Interviewer: What surface does the binder cover on this MarR family transcriptional regulator from Fusobacterium?

The target is: MITINTLAYDICYTARKIYQFLTNEFKKFDITPEQFIILATLFEQEGISQMDLALKLDKDKNTVKAIIDNLEKKGFLFKGENKIDKRASLSL

The starting nanobody is: QVQLVESGGGLVQAGGSLRLSCTASGRTISDYAMAWFRQAPGKERDRVSAINPSGDSTWYHDSVKGRFTISRDNAKNTVYLQMNSLKPEDTAVYYCAATSSEIVYFEELYQYWGQGTQVTVSS

Co-folded model of the target and the binder:
Amino acid sequence: MITINTLAYDICYTARKIYQFLTNEFKKFDITPEQFIILATLFEQEGISQMDLALKLDKDKNTVKAIIDNLEKKGFLFKGENKIDKRASLSL
Amino acid sequence: QVQLVESGGGLVQAGGSLRLSCTASGRTISDYAMAWFRQAPGKERDRVSAINPSGDSTWYHDSVKGRFTISRDNAKNTVYLQMNSLKPEDTAVYYCAATSSEIVYFEELYQYWGQGTQVTVSS
């Protein structure tokens, strides 16, 4: 029988192992799993603001901005007047 | 439906210059990000450069940075690739492509493609 303590440990351990696996798989694209999740979310929801993206992913908006800036530098996406950040950029 | 037609390819000596043009017909490309790809014989197709819809953001592959310049003229429905200081390694078929996606990295997200224009750089 799995207790609440045992279940929490198993979830954390499994998440760490999945993250390590994904990190290795994404090296060929020069991105991290966090960067991939942001790219996948932008693909599914075109035009989502950085604020709504941060809320959806339960992340700090400054963290999301930093990840998106790095993705643009690597040539994965364009921001500025594009849909990703147009409505939200006024708060920055 | 958008049709893309590349032009301006040809044979040039190393160190020379060429200007490629990609003209769209059927619909305006002003809402599309545009990119140039190239495929050398026996190699996979590589991304060369990309430009956002307004033309104020660009990206270049490291192998062409400082030598190639992408630009667009939305009034003429045309995208350009100015290629300077050409090297034999730049020899390839060059393709113009358009995407409505915010993500411009993956060629699979490009909806419209030209037929390609050959660029050959002799030593």

Designer: It covers a hydrophobic patch formed by the target's helical Leu39 and Phe43 and loop residues Phe76, Leu77 and Phe78, with acidic Glu46 and Glu81 alongside. The binder's CDR3 pairs with the backbone of that loop, while CDR2 gathers around target Phe78. Numbering is sequential along each chain, not by an antibody scheme. The structures are computed, and every verdict on binding comes from them rather than from measurement.

Interviewer: Does S101N, in CDR3, gain or lose affinity against the starting design?

Designer: Neither, by prediction. Binder Ser101 only grazes target Glu46, whereas asparagine hydrogen-bonds to it, and binder Trp59 adds a bond to the backbone of target Lys74. These bring no clear benefit, so serine stays.

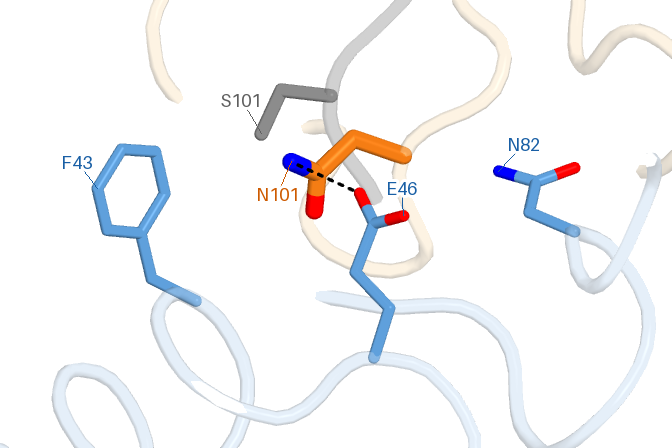
S101N beside target Phe43, Glu46 and Asn82, with the old side chain gray, the new one orange and target residues blue. Each close-up shows one of several predicted models, with close polar atoms joined by dashes; a bond that most other predictions lack is treated as absent in the text.

Interviewer: What affinity change is expected for Y105G, also in CDR3?

Designer: None to speak of. Binder Tyr105 rests against target Phe76 and shares a backbone hydrogen bond with it. Glycine loses both contacts, and binder Glu102 loses its bond to target Phe78. New packing may compensate: binder Phe106 meets target Leu39 and Phe76, and binder Trp59 meets target Lys74.

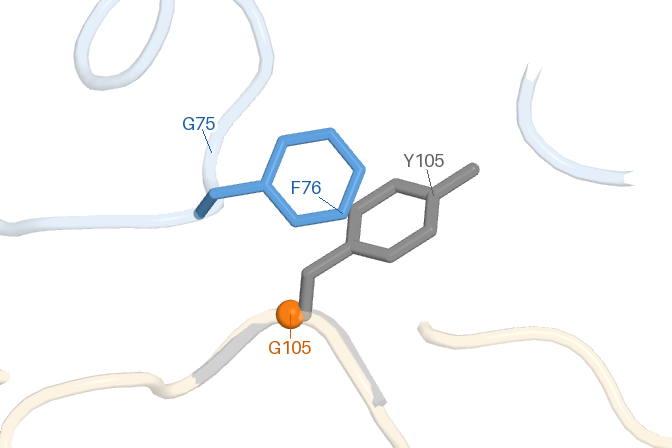
Y105G near target Gly75 and Phe76, with the old binder laid onto the new pose.

Interviewer: How does N52R, in CDR2, compare with the best design so far?

Designer: It matches it closely in predicted affinity. Arginine keeps asparagine's contact with target Phe78, adding hydrogen bonds to the target backbone at Lys79 and Gly80 and a salt bridge to Glu81. The cost of immobilizing and desolvating a long side chain may cancel those gains.

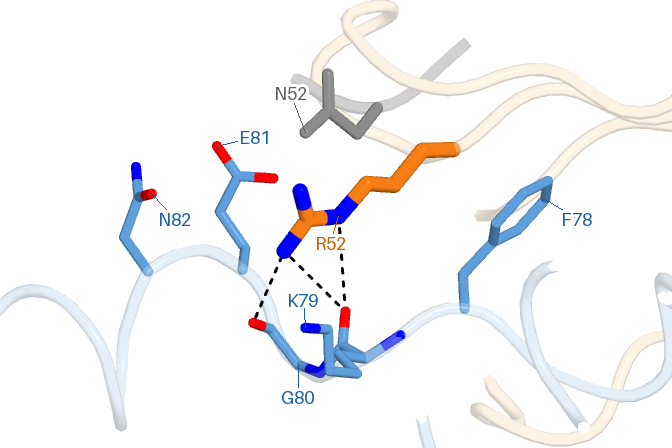
N52R with target Phe78, Lys79, Gly80 and Glu81.

Interviewer: Would you class Y105D as affinity-enhancing, affinity-reducing or neutral?

Designer: Strongly affinity-reducing, in the prediction. Where tyrosine lies against target Phe76, this mutant cannot be placed reliably on the target, so there are no new contacts to interpret. A short, negative side chain may be poorly tolerated beside that aromatic ring.

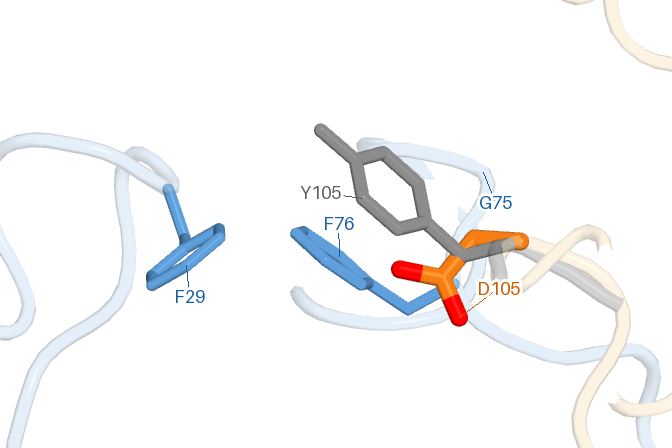
Y105D with target Phe29, Gly75 and Phe76.

Interviewer: Does E102S, in CDR3, lose or gain affinity?

Designer: It gains predicted affinity and becomes the best design so far. Serine gives up glutamate's packing against target Ile84 but keeps the backbone bond to target Phe78, and it hydrogen-bonds to target Glu46 through both backbone and side chain. A small hydroxyl probably suits that acidic neighbor better than another carboxylate.

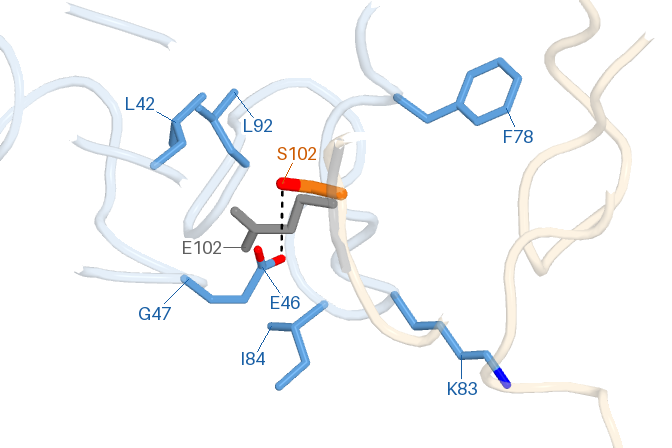
E102S with target Leu42, Glu46, Phe78 and Ile84.

Interviewer: With E102S carried forward, what change is expected from S100T?

Designer: Essentially none. Serine and threonine at this CDR3 position both just brush target Glu46, so the extra methyl seems to have little to do. Binder Trp59 picks up contact with target Phe78, but the mutation is not kept.

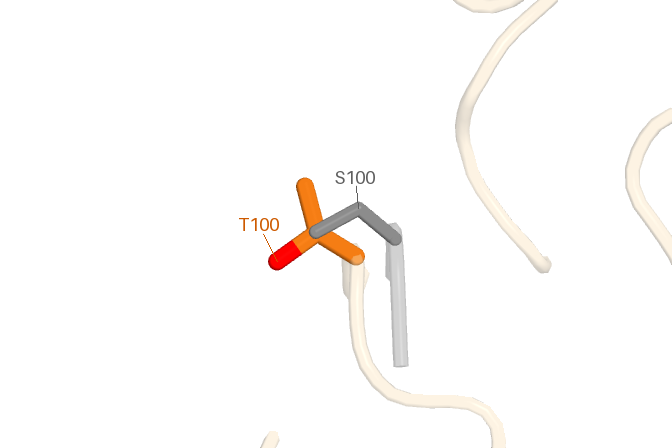
S100T, with no target residue near enough to be drawn.

Interviewer: How does Y105N measure up to the best design so far?

Designer: It is predicted to fall short. Asparagine still touches target Phe76 but lacks tyrosine's backbone bond to it, while binder Ala33 gains contact with target Phe78. Glycine loses that bond without penalty, so the cost may lie in also holding a polar amide against the ring.

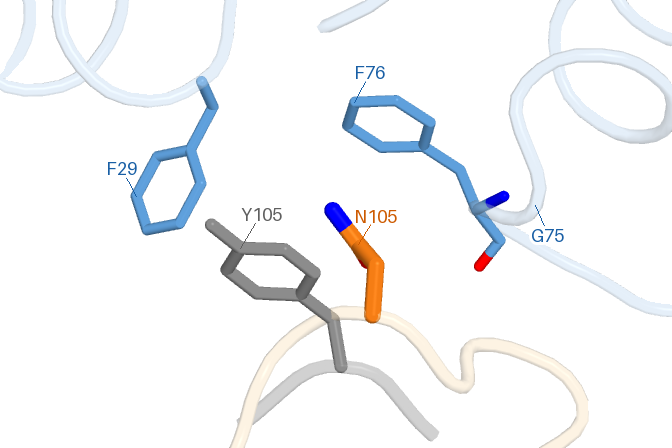
Y105N with target Phe29, Gly75 and Phe76.

Interviewer: Is L109Y, in CDR3, enhancing, reducing or neutral?

Designer: It reduces modelled affinity. Leucine and tyrosine both lie against target Phe43, so the contacts don't explain the drop. The larger, more rigid ring may simply fit less well.

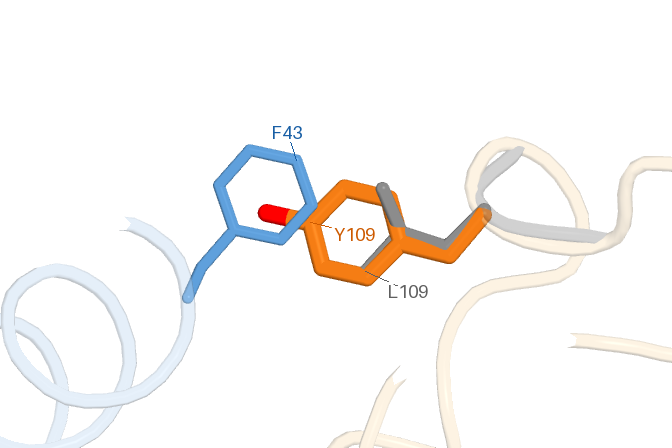
L109Y beside target Phe43, with the old binder superimposed on the new pose.

Interviewer: Is affinity gained or lost with S101D?

Designer: Lost, according to the prediction. Serine's glancing contact with target Glu46 gives way to two carboxylates close together, which probably repel each other.

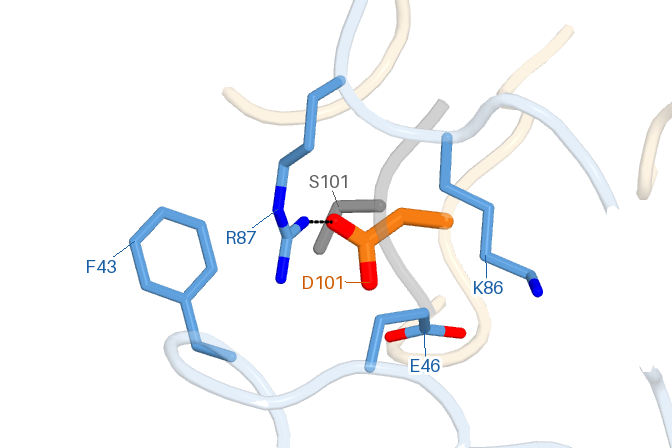
S101D with target Phe43, Glu46, Lys86 and Arg87.

Interviewer: What should Y105V do to affinity?

Designer: Little is expected to change, and tyrosine stays. Valine preserves both the backbone bond and the packing with target Phe76, and binder Ala33 gains contact with target Phe78. An aromatic ring appears unnecessary at this binder position.

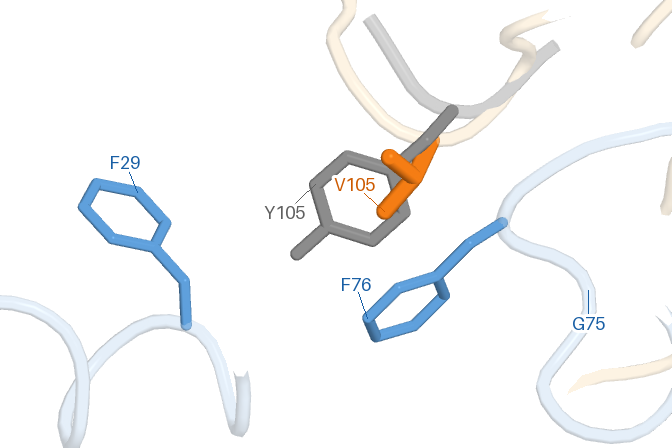
Y105V with target Phe29, Gly75 and Phe76.

Interviewer: And how does Y105K compare with the best design so far?

Designer: It outperforms it in predicted affinity and is carried forward with E102S. Lysine makes the same backbone bond and packing with target Phe76 as tyrosine, so the contacts leave the gain unexplained. Its long hydrocarbon stem may cover the ring while its charged tip stays in water.

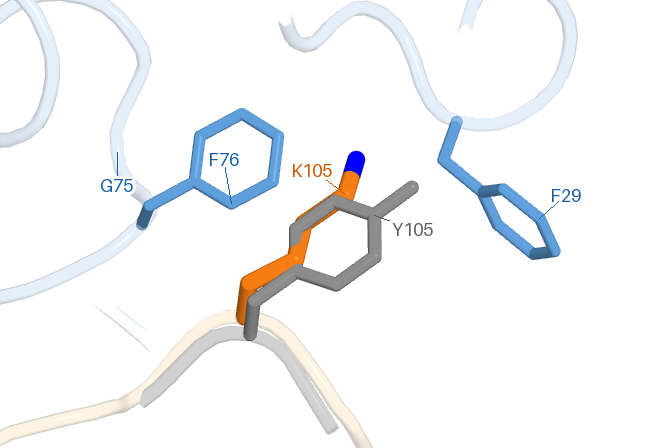
Y105K with target Phe29, Gly75 and Phe76.

Interviewer: Against E102S+Y105K, how would you classify A33S, in CDR1?

Designer: As neutral for computed affinity. Alanine and serine each make only marginal contact with target Phe78, and the hydroxyl finds no partner on the target. Alanine remains.

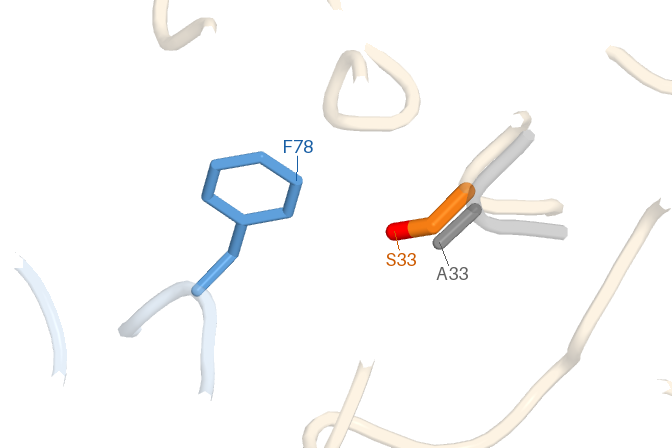
A33S beside target Phe78.

Interviewer: Does T28S, also in CDR1, gain or lose affinity?

Designer: The prediction shows neither gain nor loss, so threonine stays. Neither residue touches the target consistently, which is probably why removing a methyl makes no difference.

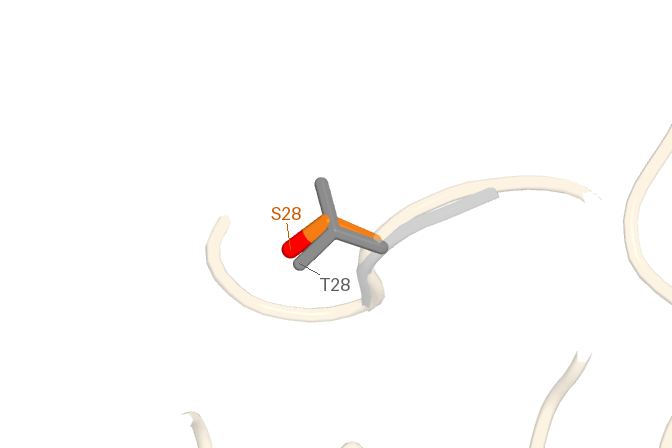
T28S, with the old binder laid onto the new pose and no target residue close enough to draw.

Interviewer: What is the expected effect of I103G, in CDR3?

Designer: A large decrease in predicted affinity. Binder Ile103 nestles against Leu39, Leu42 and Phe43 on the target's helix, and with glycine no dependable bound arrangement emerges. Isoleucine likely acts as a hydrophobic anchor, and glycine may also loosen the loop.

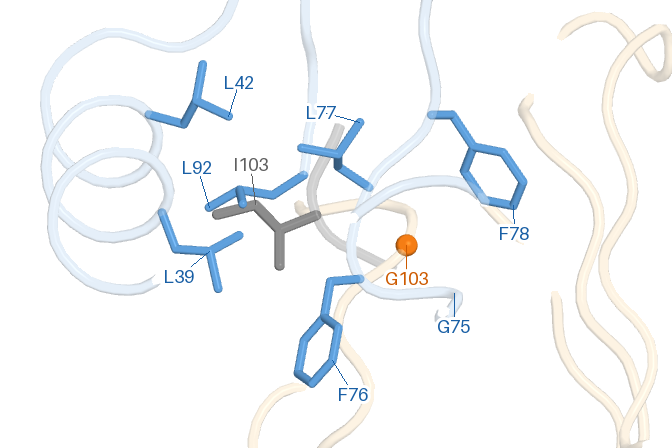
I103G with target Leu39, Leu42, Phe76, Leu77 and Phe78.

Interviewer: Where does S101R stand against the best design so far?

Designer: It comes out ahead in the prediction and is kept. Where serine skims target Glu46, arginine forms a salt bridge with it, lies against target Phe43 and hydrogen-bonds to that residue's backbone. Binder Ala33 also gains packing with target Phe78. Reach and positive charge together seem to suit this spot, where an acid borders an aromatic ring.

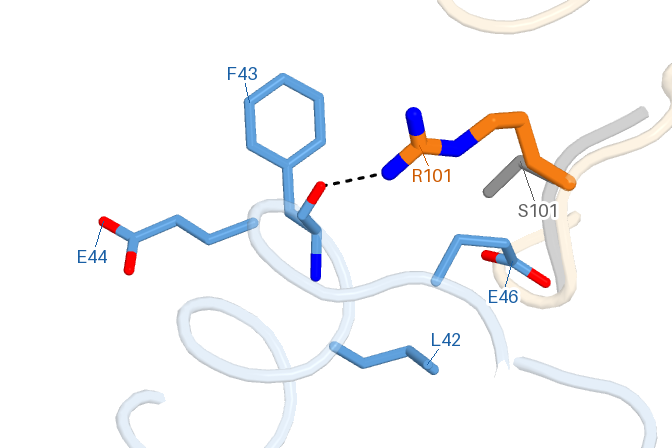
S101R with target Leu42, Phe43, Glu44 and Glu46.

Interviewer: Starting from S101R+E102S+Y105K, is R101H enhancing, reducing or neutral?

Designer: Affinity-reducing, as modelled. Histidine loses the salt bridge and both interactions with target Phe43, leaving a faint contact with target Glu46. Being shorter and mostly uncharged, it probably cannot do arginine's job.

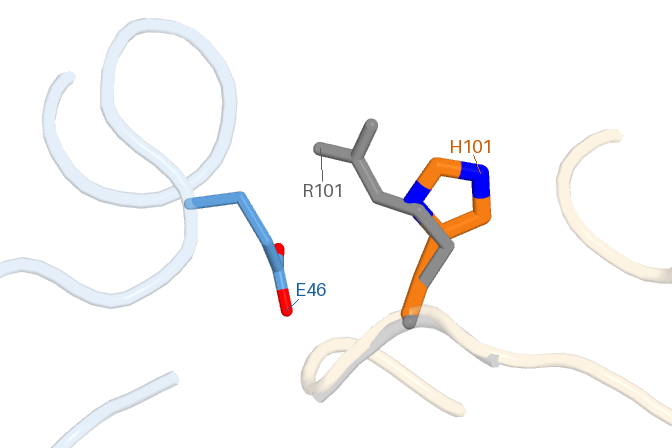
R101H near target Glu46, with the old binder overlaid on the new pose.

Interviewer: Does the CDR3 mutation F106N lose or gain affinity?

Designer: It is predicted to lose affinity. In the best design so far, binder Phe106 sits against target Phe76, whereas asparagine makes no lasting contact. Losing that hydrophobic packing is the likely cost.

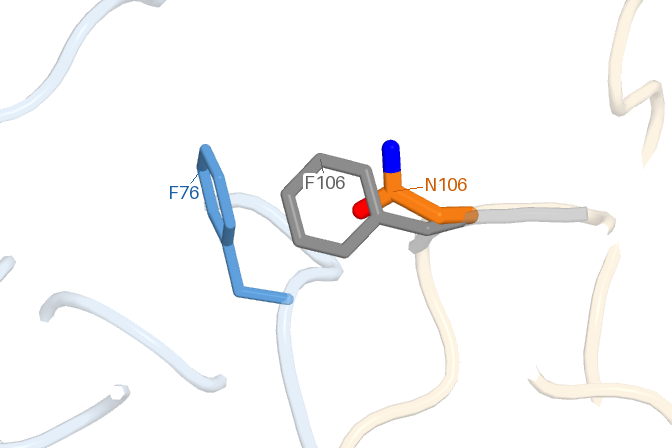
F106N beside target Phe76.

Interviewer: What affinity change do you expect for S102G?

Designer: A large predicted decrease. Binder Ser102 touches target Leu42, hydrogen-bonds to target Glu46 and pairs with the backbone of target Phe78, while glycine keeps only slight contacts. The binder's Trp59 and Arg101 also lose their bonds to the target backbone and its Ala33 leaves target Phe78, despite new packing by binder Pro53 and Trp59. Serine may therefore help seat the whole loop.

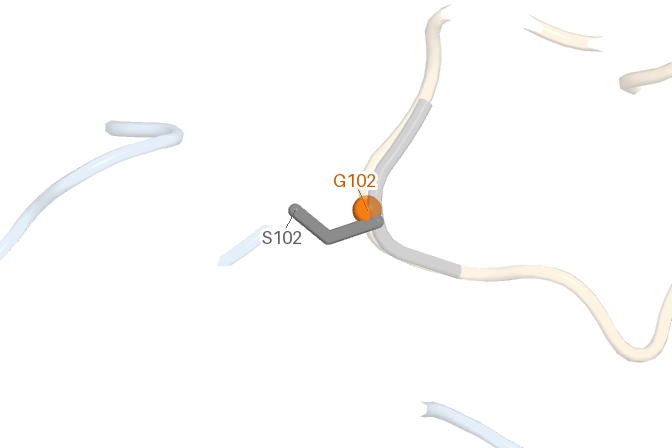
S102G, with the old binder laid onto the new pose and no target residue within drawing range.

Interviewer: Which design is best overall?

Designer: S101R+E102S+Y105K, which is predicted to bind far better than the start, with moderate confidence in the modelled interface.

Its sequence is: QVQLVESGGGLVQAGGSLRLSCTASGRTISDYAMAWFRQAPGKERDRVSAINPSGDSTWYHDSVKGRFTISRDNAKNTVYLQMNSLKPEDTAVYYCAATSRSIVKFEELYQYWGQGTQVTVSS

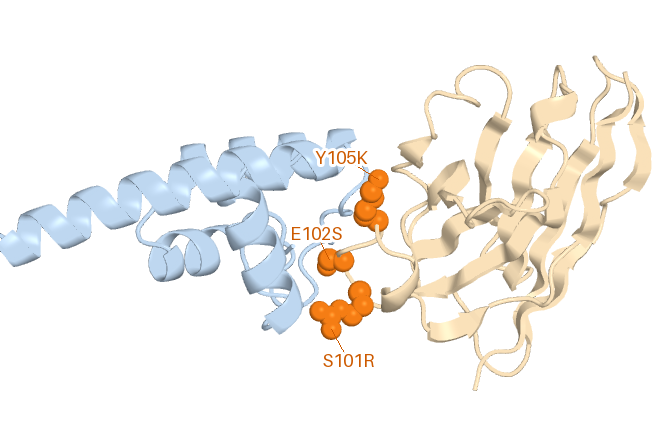
The whole final complex, with the target pale blue, the binder pale orange and the side chains of S101R+E102S+Y105K as orange spheres.

Interviewer: What does this target want from a binder?

Designer: The predictions favor a CDR3 that pairs its backbone with target Phe76 and Phe78, through binder positions 102, 104 and 105, and covers the neighboring hydrophobic patch. Binder Ile103 supplies aliphatic bulk against the helix, binder Phe106 meets target Phe76, and leucine at binder 109 suits target Phe43 better than tyrosine does.

Around target Glu46, they favor a long, positive arginine at binder 101 and a small hydrogen-bonding serine at 102. Lysine does best at binder 105, where tyrosine, valine and glycine are tolerated. CDR2 covers target Phe78, though extra polar contacts from its position 52 bring no predicted gain, nor do conservative changes at binder 28, 33 and 100.

In the binder, the predictions argue most strongly against glycine at 102 or 103 and aspartate at 105. They also disfavor aspartate or histidine in place of arginine at 101, and asparagine at 105 or 106.